The target is a YqcC-like domain-containing protein from Chromatiales.

Target sequence: MPEDYQELSRHLQRLEEELLAVGWWSDTPPDDHAMASTAPFCHDRMDFHQWLQWVLIPGFERLIEQQSALPKECAIAPMAEMAWREEDPVRVRNLVRILRDIDRQVSDP

Starting minibinder sequence: MSLDELVARALTASMELGPGGQSPAIRRALLAIIRARSEEEAERVLRELEREHPRDYEEMKEVFYRDR

This is the structural model for those sequences.
Amino acid sequence: MPEDYQELSRHLQRLEEELLAVGWWSDTPPDDHAMASTAPFCHDRMDFHQWLQWVLIPGFERLIEQQSALPKECAIAPMAEMAWREEDPVRVRNLVRILRDIDRQVSDP
Amino acid sequence: MSLDELVARALTASMELGPGGQSPAIRRALLAIIRARSEEEAERVLRELEREHPRDYEEMKEVFYRDR
Repeated sequence: MPEDYQELSRHLQRLEEELLAVGWWSDTPPDDHAMASTAPFCHDRMDFHQWLQWVLIPGFERLIEQQSALPKECAIAPMAEMAWREEDPVRVRNLVRILRDIDRQVSDP
Repeated sequence: MSLDELVARALTASMELGPGGQSPAIRRALLAIIRARSEEEAERVLRELEREHPRDYEEMKEVFYRDR
């Protein structure tokens, strides 16, 4: 169990480093409500990289810290491939590789 | 249900629904649970979602309370 958590923690660190490298790491969390507006079509949606930074990474880190059970199934890489299908492939390929490693670590530890 | 379990369920539900496939109310609730600092805070988020957005709550609970 501790070794499995350590491997996942390493992948989460890799993910953070790559998000930083491609310019997709922000100092400011996405607002649950728009800062100046609640207009639904503006920024109600969280971009996929924001979801990784503000939901996925902290969520897994909390489970690791608390030694809680991890999800039994994890398929983040397919979601990334869909979300980033129109992005520059060079920009996102390392991100997708890291997400495949996370999927594998969580789904088949 | 403990805070740890509530957080685990919220993370799982968020992954299963996907960031682009959930309503704003569901997304806000799941994020708030993941960031909650107490069991009471997380449970309050669920009660408020059920009260204020009952259709969204019904949709979210199908995934959130799924036994795994």

Every structure and binding outcome described here is computed, and none has been measured.

The first round changes S to R at position 14, in the binder's first helix, where the serine hydrogen-bonds to target W51. Predicted affinity decreases, and the model cannot place the variant on the target with confidence. With no contacts to inspect, one can only infer that a long, charged side chain is a poor fit beside the tryptophan. The starting design remains the reference, the best design so far.

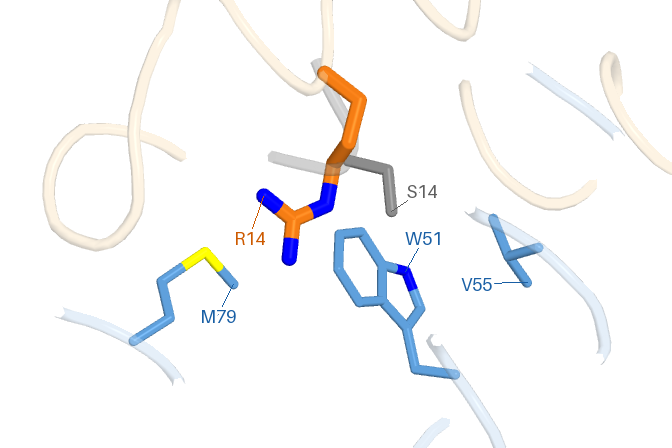
S to R at position 14, with the old side chain in gray, the new one in orange, and target W51, V55 and M79 in blue. In every panel, a dashed line is a polar contact in that particular model; only those that persist from model to model count as bonds in the text.

Round two substitutes P to H at position 24, in the second helix, where the proline rests against target D44. The calculation favors neither version. Histidine keeps that contact and also reaches target M35, but the added touch apparently contributes little, and proline stays.

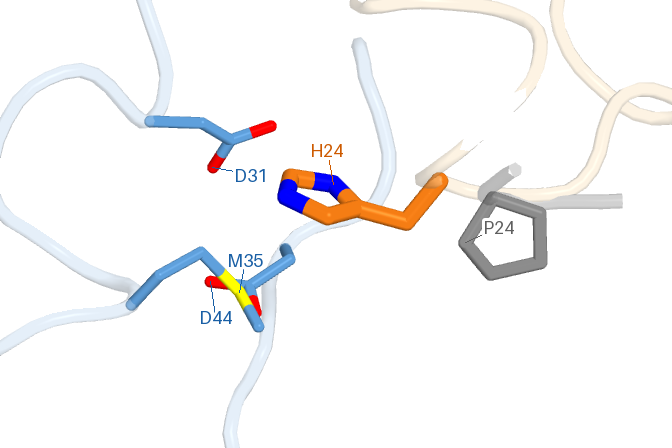
P to H at position 24, with target D31, M35 and D44.

Next comes R to E at position 55, a residue of the fourth helix with no lasting contact to the target. Predicted affinity is essentially unchanged. The glutamate finds no partner either, so the charge reversal probably lies too far from the interface to matter. It is not kept.

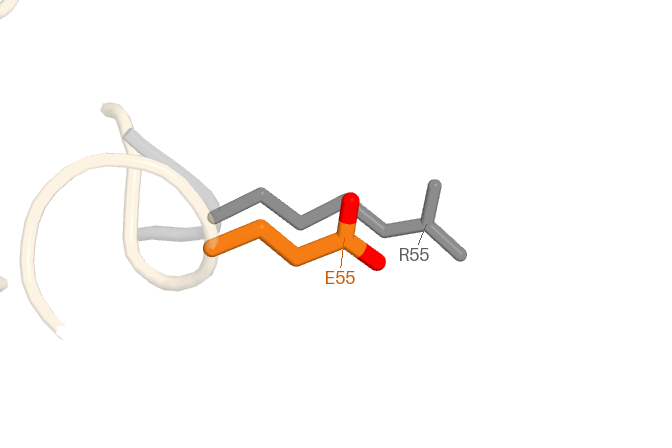
R to E at position 55, with no target residue near enough to be drawn.

In round four the substitution is V to A at position 7, where the first helix leans on target R62. By the model, the variant is about as likely to bind as the reference. Alanine still meets R62, although binder D4 loses a hydrogen bond to target S68 and binder P24 leaves target D44. A small side chain seems sufficient here, but it offers no advantage, and valine is retained.

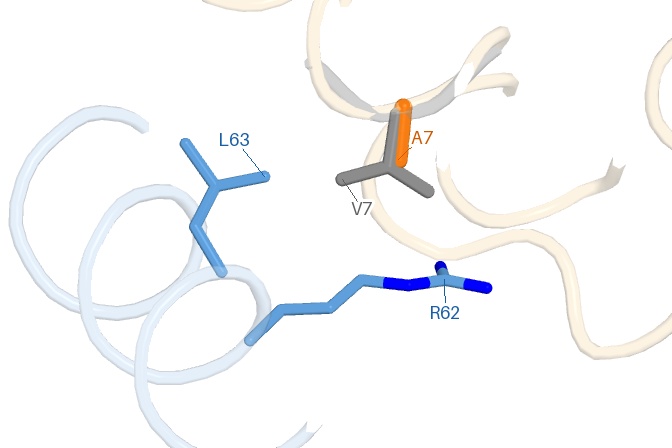
V to A at position 7, with target R62 and L63.

Round five makes R to K at position 27. This second-helix arginine hydrogen-bonds to the backbone of target D44 and lies against target R45 and M46. The predicted stability of the complex hardly moves. Lysine keeps only the M46 contact, while binder P19 picks up target M79. The arginine's hydrogen bond thus appears dispensable, though the reference stays as it is.

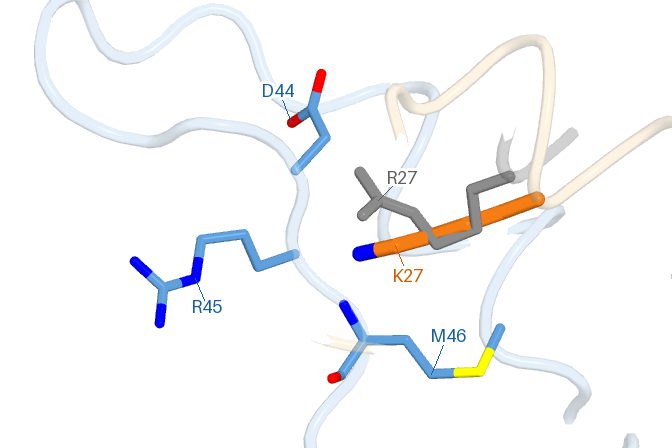
R to K at position 27, with target D44, R45 and M46.

The sixth round changes L to R at position 31, in the second helix, where the leucine only grazes target W54. The variant is predicted to bind much more tightly and becomes the reference. Arginine forms a salt bridge with target D32, hydrogen-bonds to the backbone of W54 and lays its side chain against target V55. Meanwhile target L63 trades binder A8 for L11, and the bond from binder D4 to target S68 lapses. The likely advantage is reach combined with polarity: arginine has a long aliphatic stem and a charged tip that donates hydrogen bonds, which leucine cannot do.

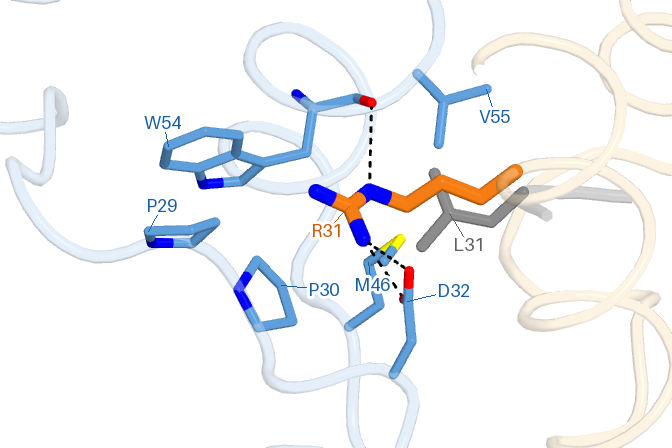
L to R at position 31, with target D32, W54 and V55 among the surrounding residues.

Round seven pairs V to Y at position 7 with P to K at position 24. The valine contacts target R62, and the proline now just brushes target D44. The calculation strongly disfavors the pair and yields no reliable arrangement of the complex. Tyrosine may be too bulky against the target helix carrying R62, but the lysine could share the blame. Both are discarded.

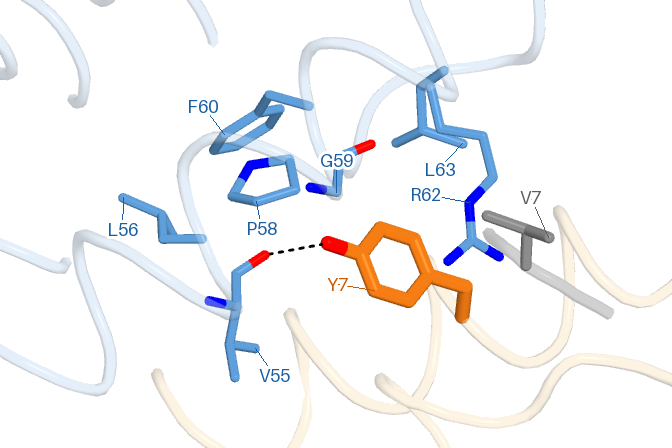
V to Y at position 7, with nearby target residues including G59, R62 and L63.

Round eight brings S to T at position 23, a loop residue just before the second helix that makes no persistent target contact. Predicted affinity decreases sharply, and serine stays. Threonine does not engage the target either, but binder P19 shifts from target W51 to M79, and binder R31 gains target M46. The contacts do not readily explain so large a loss; perhaps the branched side chain disturbs the loop's shape.

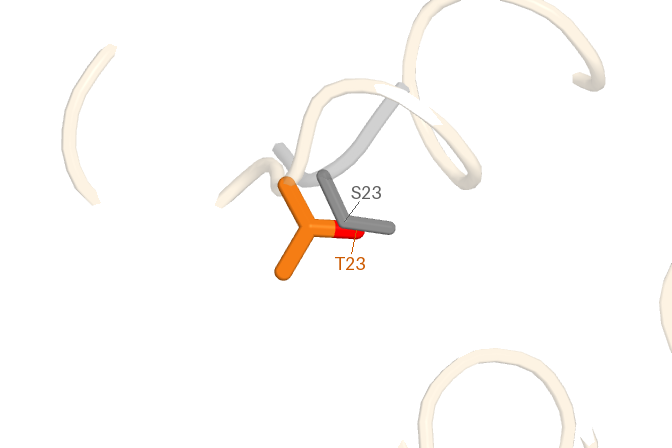
S to T at position 23, with no target residue close enough to show.

The ninth round combines P to W at position 19 with R to E at position 35. The loop proline sits against target F48 and W51, while the second-helix arginine skims target R62. This variant is far less likely to bind, by the model, and is set aside. Tryptophan spreads over target M46, D47, F48, W51, M79 and A83, and glutamate still only skims R62. Binder D4 and A8 gain contacts, but L11 loses target L63 and M15 loses target F60. A broader footprint at the loop may unseat the first helix, although the two substitutions cannot be separated.

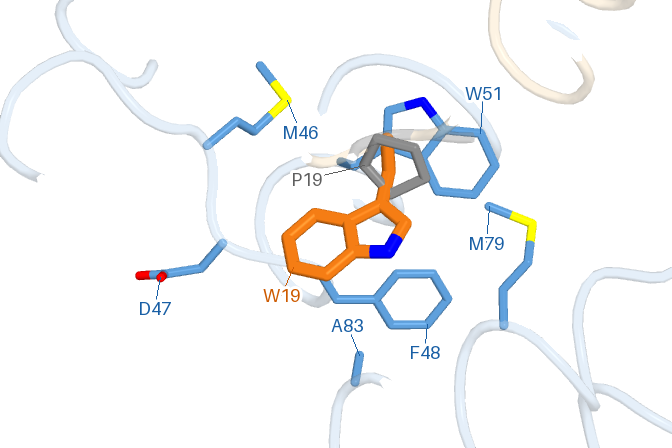
P to W at position 19, with target M46, D47, F48, W51, M79 and A83.

Round ten makes D to E at position 4 and L to H at position 11, both in the first helix. The aspartate touches target Q66, and the leucine nestles among target L56, G59, F60 and L63. Together they are predicted to destabilize the complex, so the reference holds. Glutamate keeps Q66, and histidine keeps the leucine's partners and adds target P71. Binder R37 gains a salt bridge to target E65, but binder S14 and M15 both let go of target W51. A polar ring in a hydrophobic hollow is the likelier culprit.

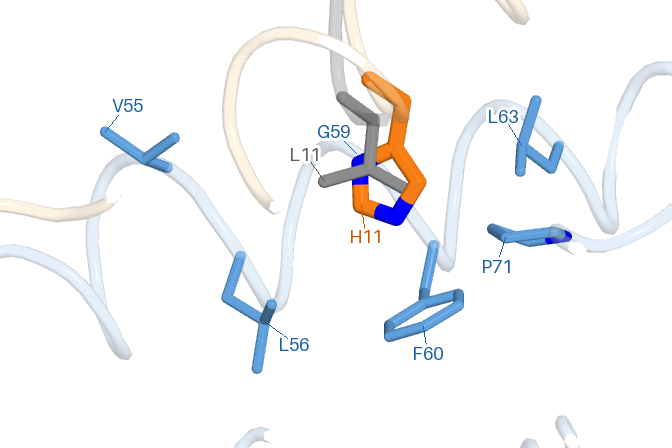
L to H at position 11, with target V55, L56, G59, F60, L63 and P71.

In round eleven, D to Y at position 4 accompanies V to Y at position 7, replacing the contacts to target Q66 and R62 respectively. The variant is predicted to bind much more weakly, has no dependable modelled structure with the target, and is dropped. Both variants with tyrosine at position 7 behave this way, which suggests crowding there, though neither tests it alone.

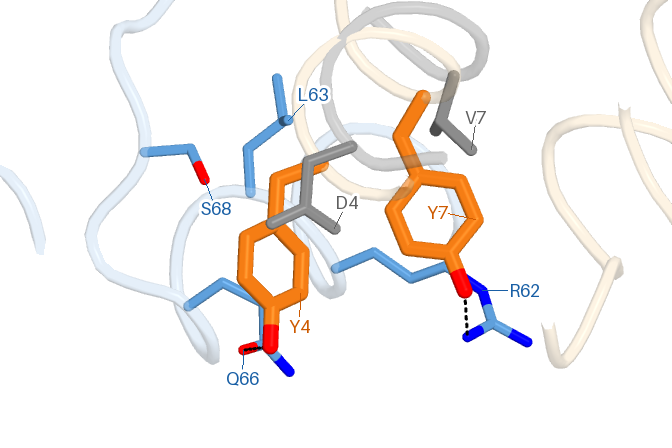
D to Y at position 4 and V to Y at position 7, with target R62, L63, Q66 and S68.

Round twelve joins V to I at position 7 with T to D at position 12. The valine meets target R62, and the threonine, also in the first helix, lies at the fringe of target P71. The calculation disfavors this combination, and it is not adopted. Isoleucine keeps R62 and aspartate closes in on P71, yet binder L11 again loses target L63 and M15 loses target F60. Either added bulk or a charge beside nonpolar surface could be loosening the helix.

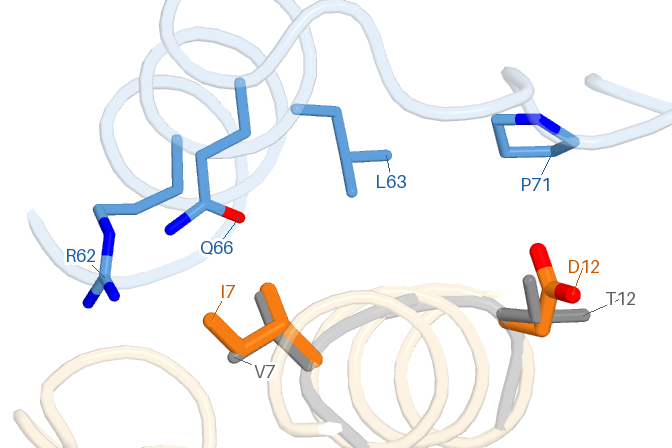
V to I at position 7 and T to D at position 12, with target R62, L63, Q66 and P71.

The thirteenth round makes S to D at position 14 and R to V at position 31. The serine bonds to target W51, and the arginine engages target D32, W54 and V55. Predicted affinity decreases greatly, leaving the reference in place. Aspartate preserves the hydrogen bond to W51, but valine retains only V55, and binder M15 comes away from target L56 and F60. Losing the arginine's polar contacts is a plausible cause, given round six, and a charge at position 14 may add to the cost.

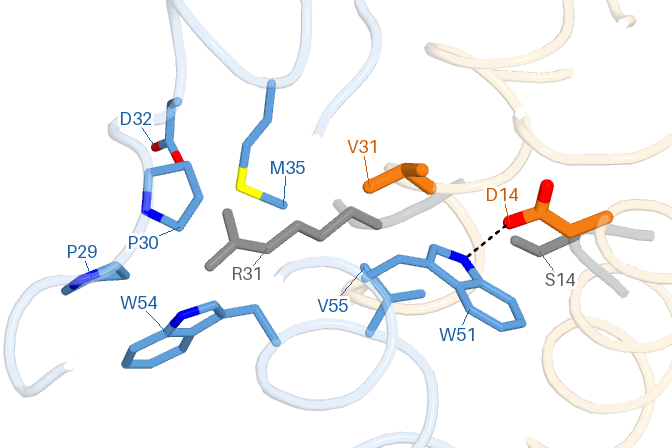
S to D at position 14 and R to V at position 31, with target residues including D32, W51, W54 and V55.

Round fourteen takes D to E at position 4 by itself, at the contact with target Q66. The variant is more likely to bind, by the model, and becomes the new reference. Glutamate touches the same residue and nothing else shifts, so the contacts do not explain the gain. Its greater helix propensity may help. The result also points to the histidine as the liability in round ten.

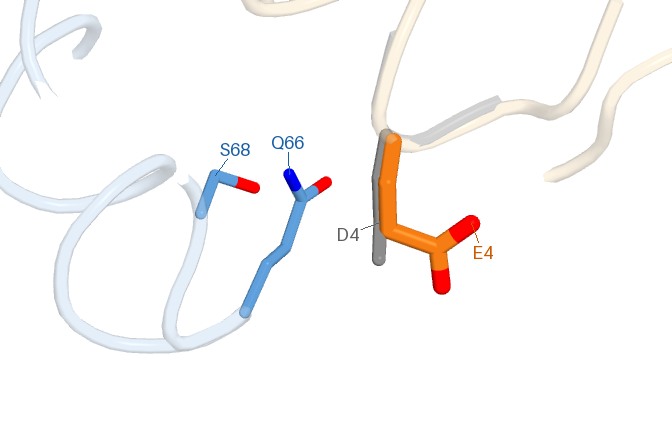
D to E at position 4, with target Q66 and S68.

Round fifteen substitutes L to M at position 11, amid target L56, G59, F60 and L63. Weaker binding is predicted, and leucine stays. Methionine reaches the same residues, and binder V7 and M15 gain target Q66 and C74 respectively, but binder S14 loses its bond to target W51 and P24 loses target D44. Hydrophobicity alone seems insufficient; the hollow probably suits leucine's compact, branched shape.

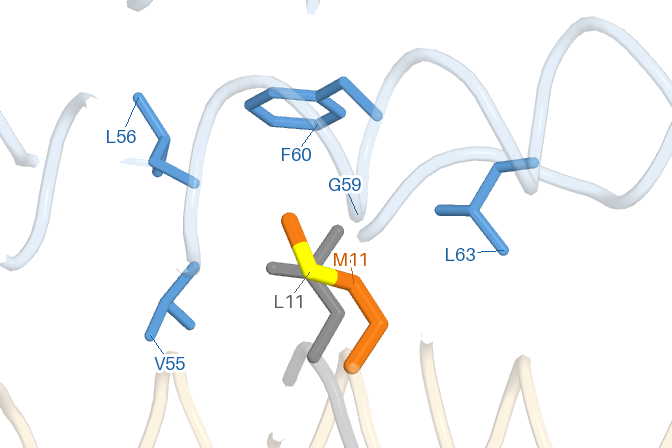
L to M at position 11, with target V55, L56, G59, F60 and L63.

In round sixteen, T to F at position 12 comes with S to I at position 14. The threonine is marginally in touch with target P71, and the serine bonds to target W51. The pair is predicted to destabilize the complex severely and is rejected. Phenylalanine gets no better hold on P71, while isoleucine presses on target W51 and V55 without a hydrogen bond. Binder L11 and M15 both lose target L56, and M15 loses W51 too. A larger residue at position 14 may prop the helix away, though the phenylalanine's share is unknown.

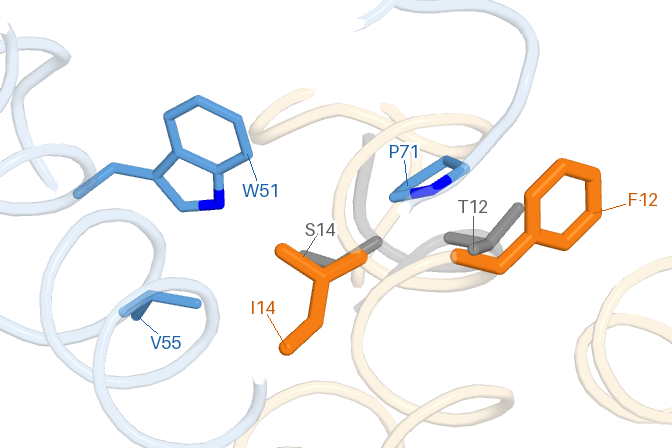
T to F at position 12 and S to I at position 14, with target W51, V55 and P71.

Round seventeen changes L to F at position 11, again facing target L56, G59, F60 and L63. The variant is predicted to bind far more weakly, so the reference is unchanged. The ring keeps these neighbors and extends to target P71, so lost contacts are not the explanation. As with histidine and methionine, the likely problem is shape, here a rigid ring in a space that suits leucine.

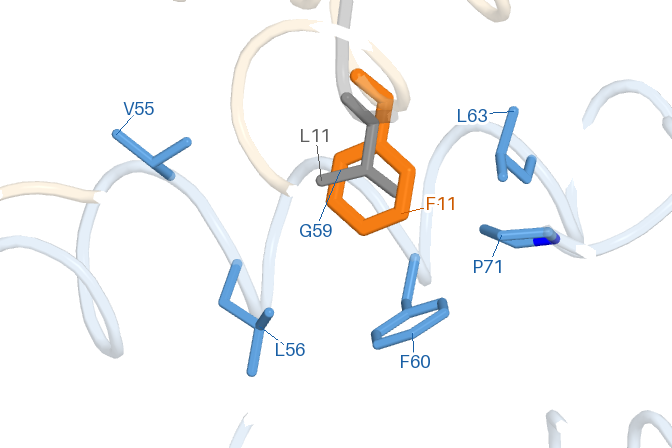
L to F at position 11, with target V55, L56, G59, F60, L63 and P71.

The eighteenth round makes A to L at position 8 and R to Y at position 35. The first-helix alanine scarcely reaches target L63, and the arginine scarcely reaches target R62. The calculation favors the pair, which enters the reference. Leucine fills in against target L63, A69, L70 and P71, and binder V7 now touches L63 as well. Tyrosine hydrogen-bonds to the backbone of target W54 and rests on target P58. Each turns a marginal contact into a substantial one, and either or both may account for the gain.

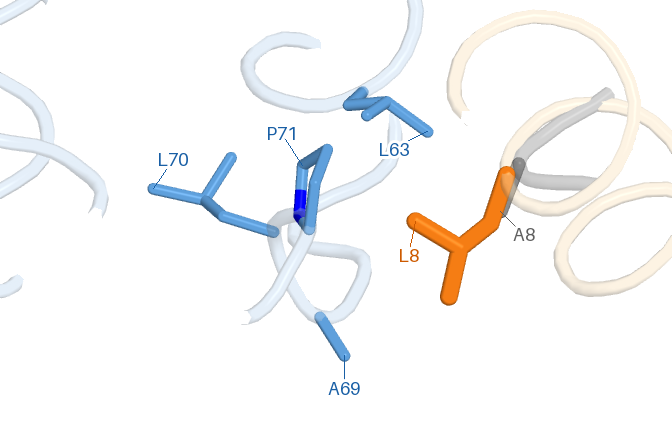
A to L at position 8, with target L63, A69, L70 and P71.

Round nineteen substitutes A to E at position 36, a loop residue whose backbone hydrogen-bonds to target R62. Predicted affinity stays about level, and alanine is kept. The backbone bond survives, as it needs no particular side chain. Binder R37 gains a salt bridge with target E65 but also approaches the like charge of R62, and binder V7 loses target L63, so the effects may cancel.

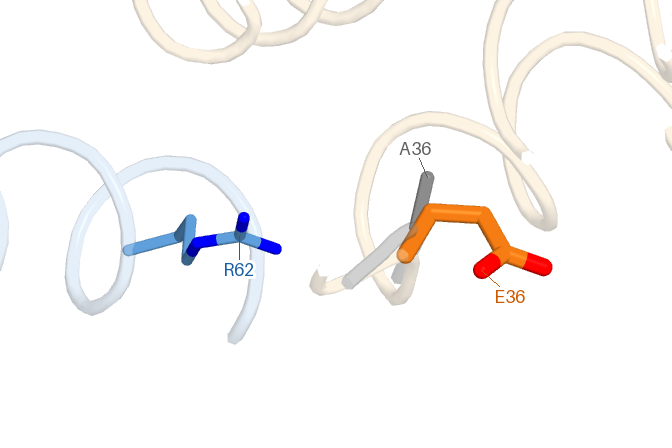
A to E at position 36, with target R62.

The best design overall is that of round eighteen, which the calculation favors greatly over the start and whose interface is modelled with confidence. It carries D to E at position 4, A to L at position 8, L to R at position 31 and R to Y at position 35.

Final sequence: MSLEELVLRALTASMELGPGGQSPAIRRALRAIIYARSEEEAERVLRELEREHPRDYEEMKEVFYRDR

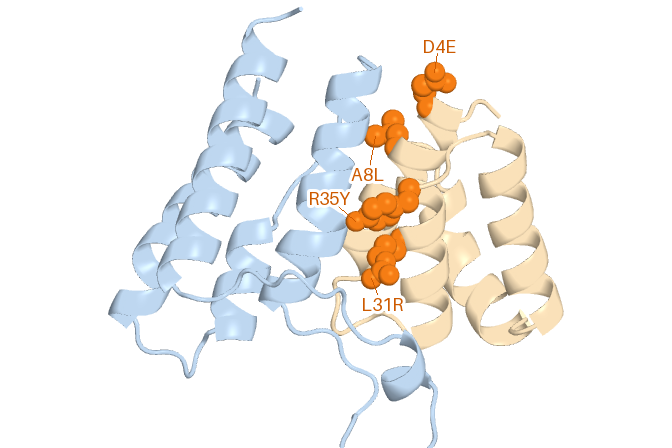
The final complex, with the target in pale blue, the binder in pale orange and the side chains that differ from the start as orange spheres.

For this target, the predictions favor a first helix with closely fitted nonpolar side chains. Leucine at binder position 11 occupies the hollow of target L56, G59, F60 and L63, and leucine at 8 extends the contact toward target P71. Methionine at 15, never varied, spans target W51, L56, F60, P71 and I76. Around them the model prefers glutamate at 4, valine or alanine at 7, and a small serine at 14 bonding to target W51. In the following loop it favors keeping proline at 19 and serine at 23.

On the second helix, the predictions favor long side chains with hydrogen-bonding tips: arginine at 31 and, tested only alongside leucine at 8, tyrosine at 35. In the final model the arginine retains only its contact with target V55, while the tyrosine bonds to the W54 backbone and binder R28 lies against target D32, so the earlier salt bridge should not be regarded as fixed. The backbones of binder I34 and A36 hold target R62, and that of binder R68 bonds to target K72. Positions 24, 27, 36 and 55 tolerate the single substitutions tried.

The calculations argue against methionine or rings at 11, larger or charged residues at 14 and threonine at 23. Less certainly, because they come only in pairs, they disfavor tyrosine at 7, tryptophan at 19 and valine at 31. Added contacts tend to be favored where the old residue hardly reached the target, and disfavored where it already fitted closely.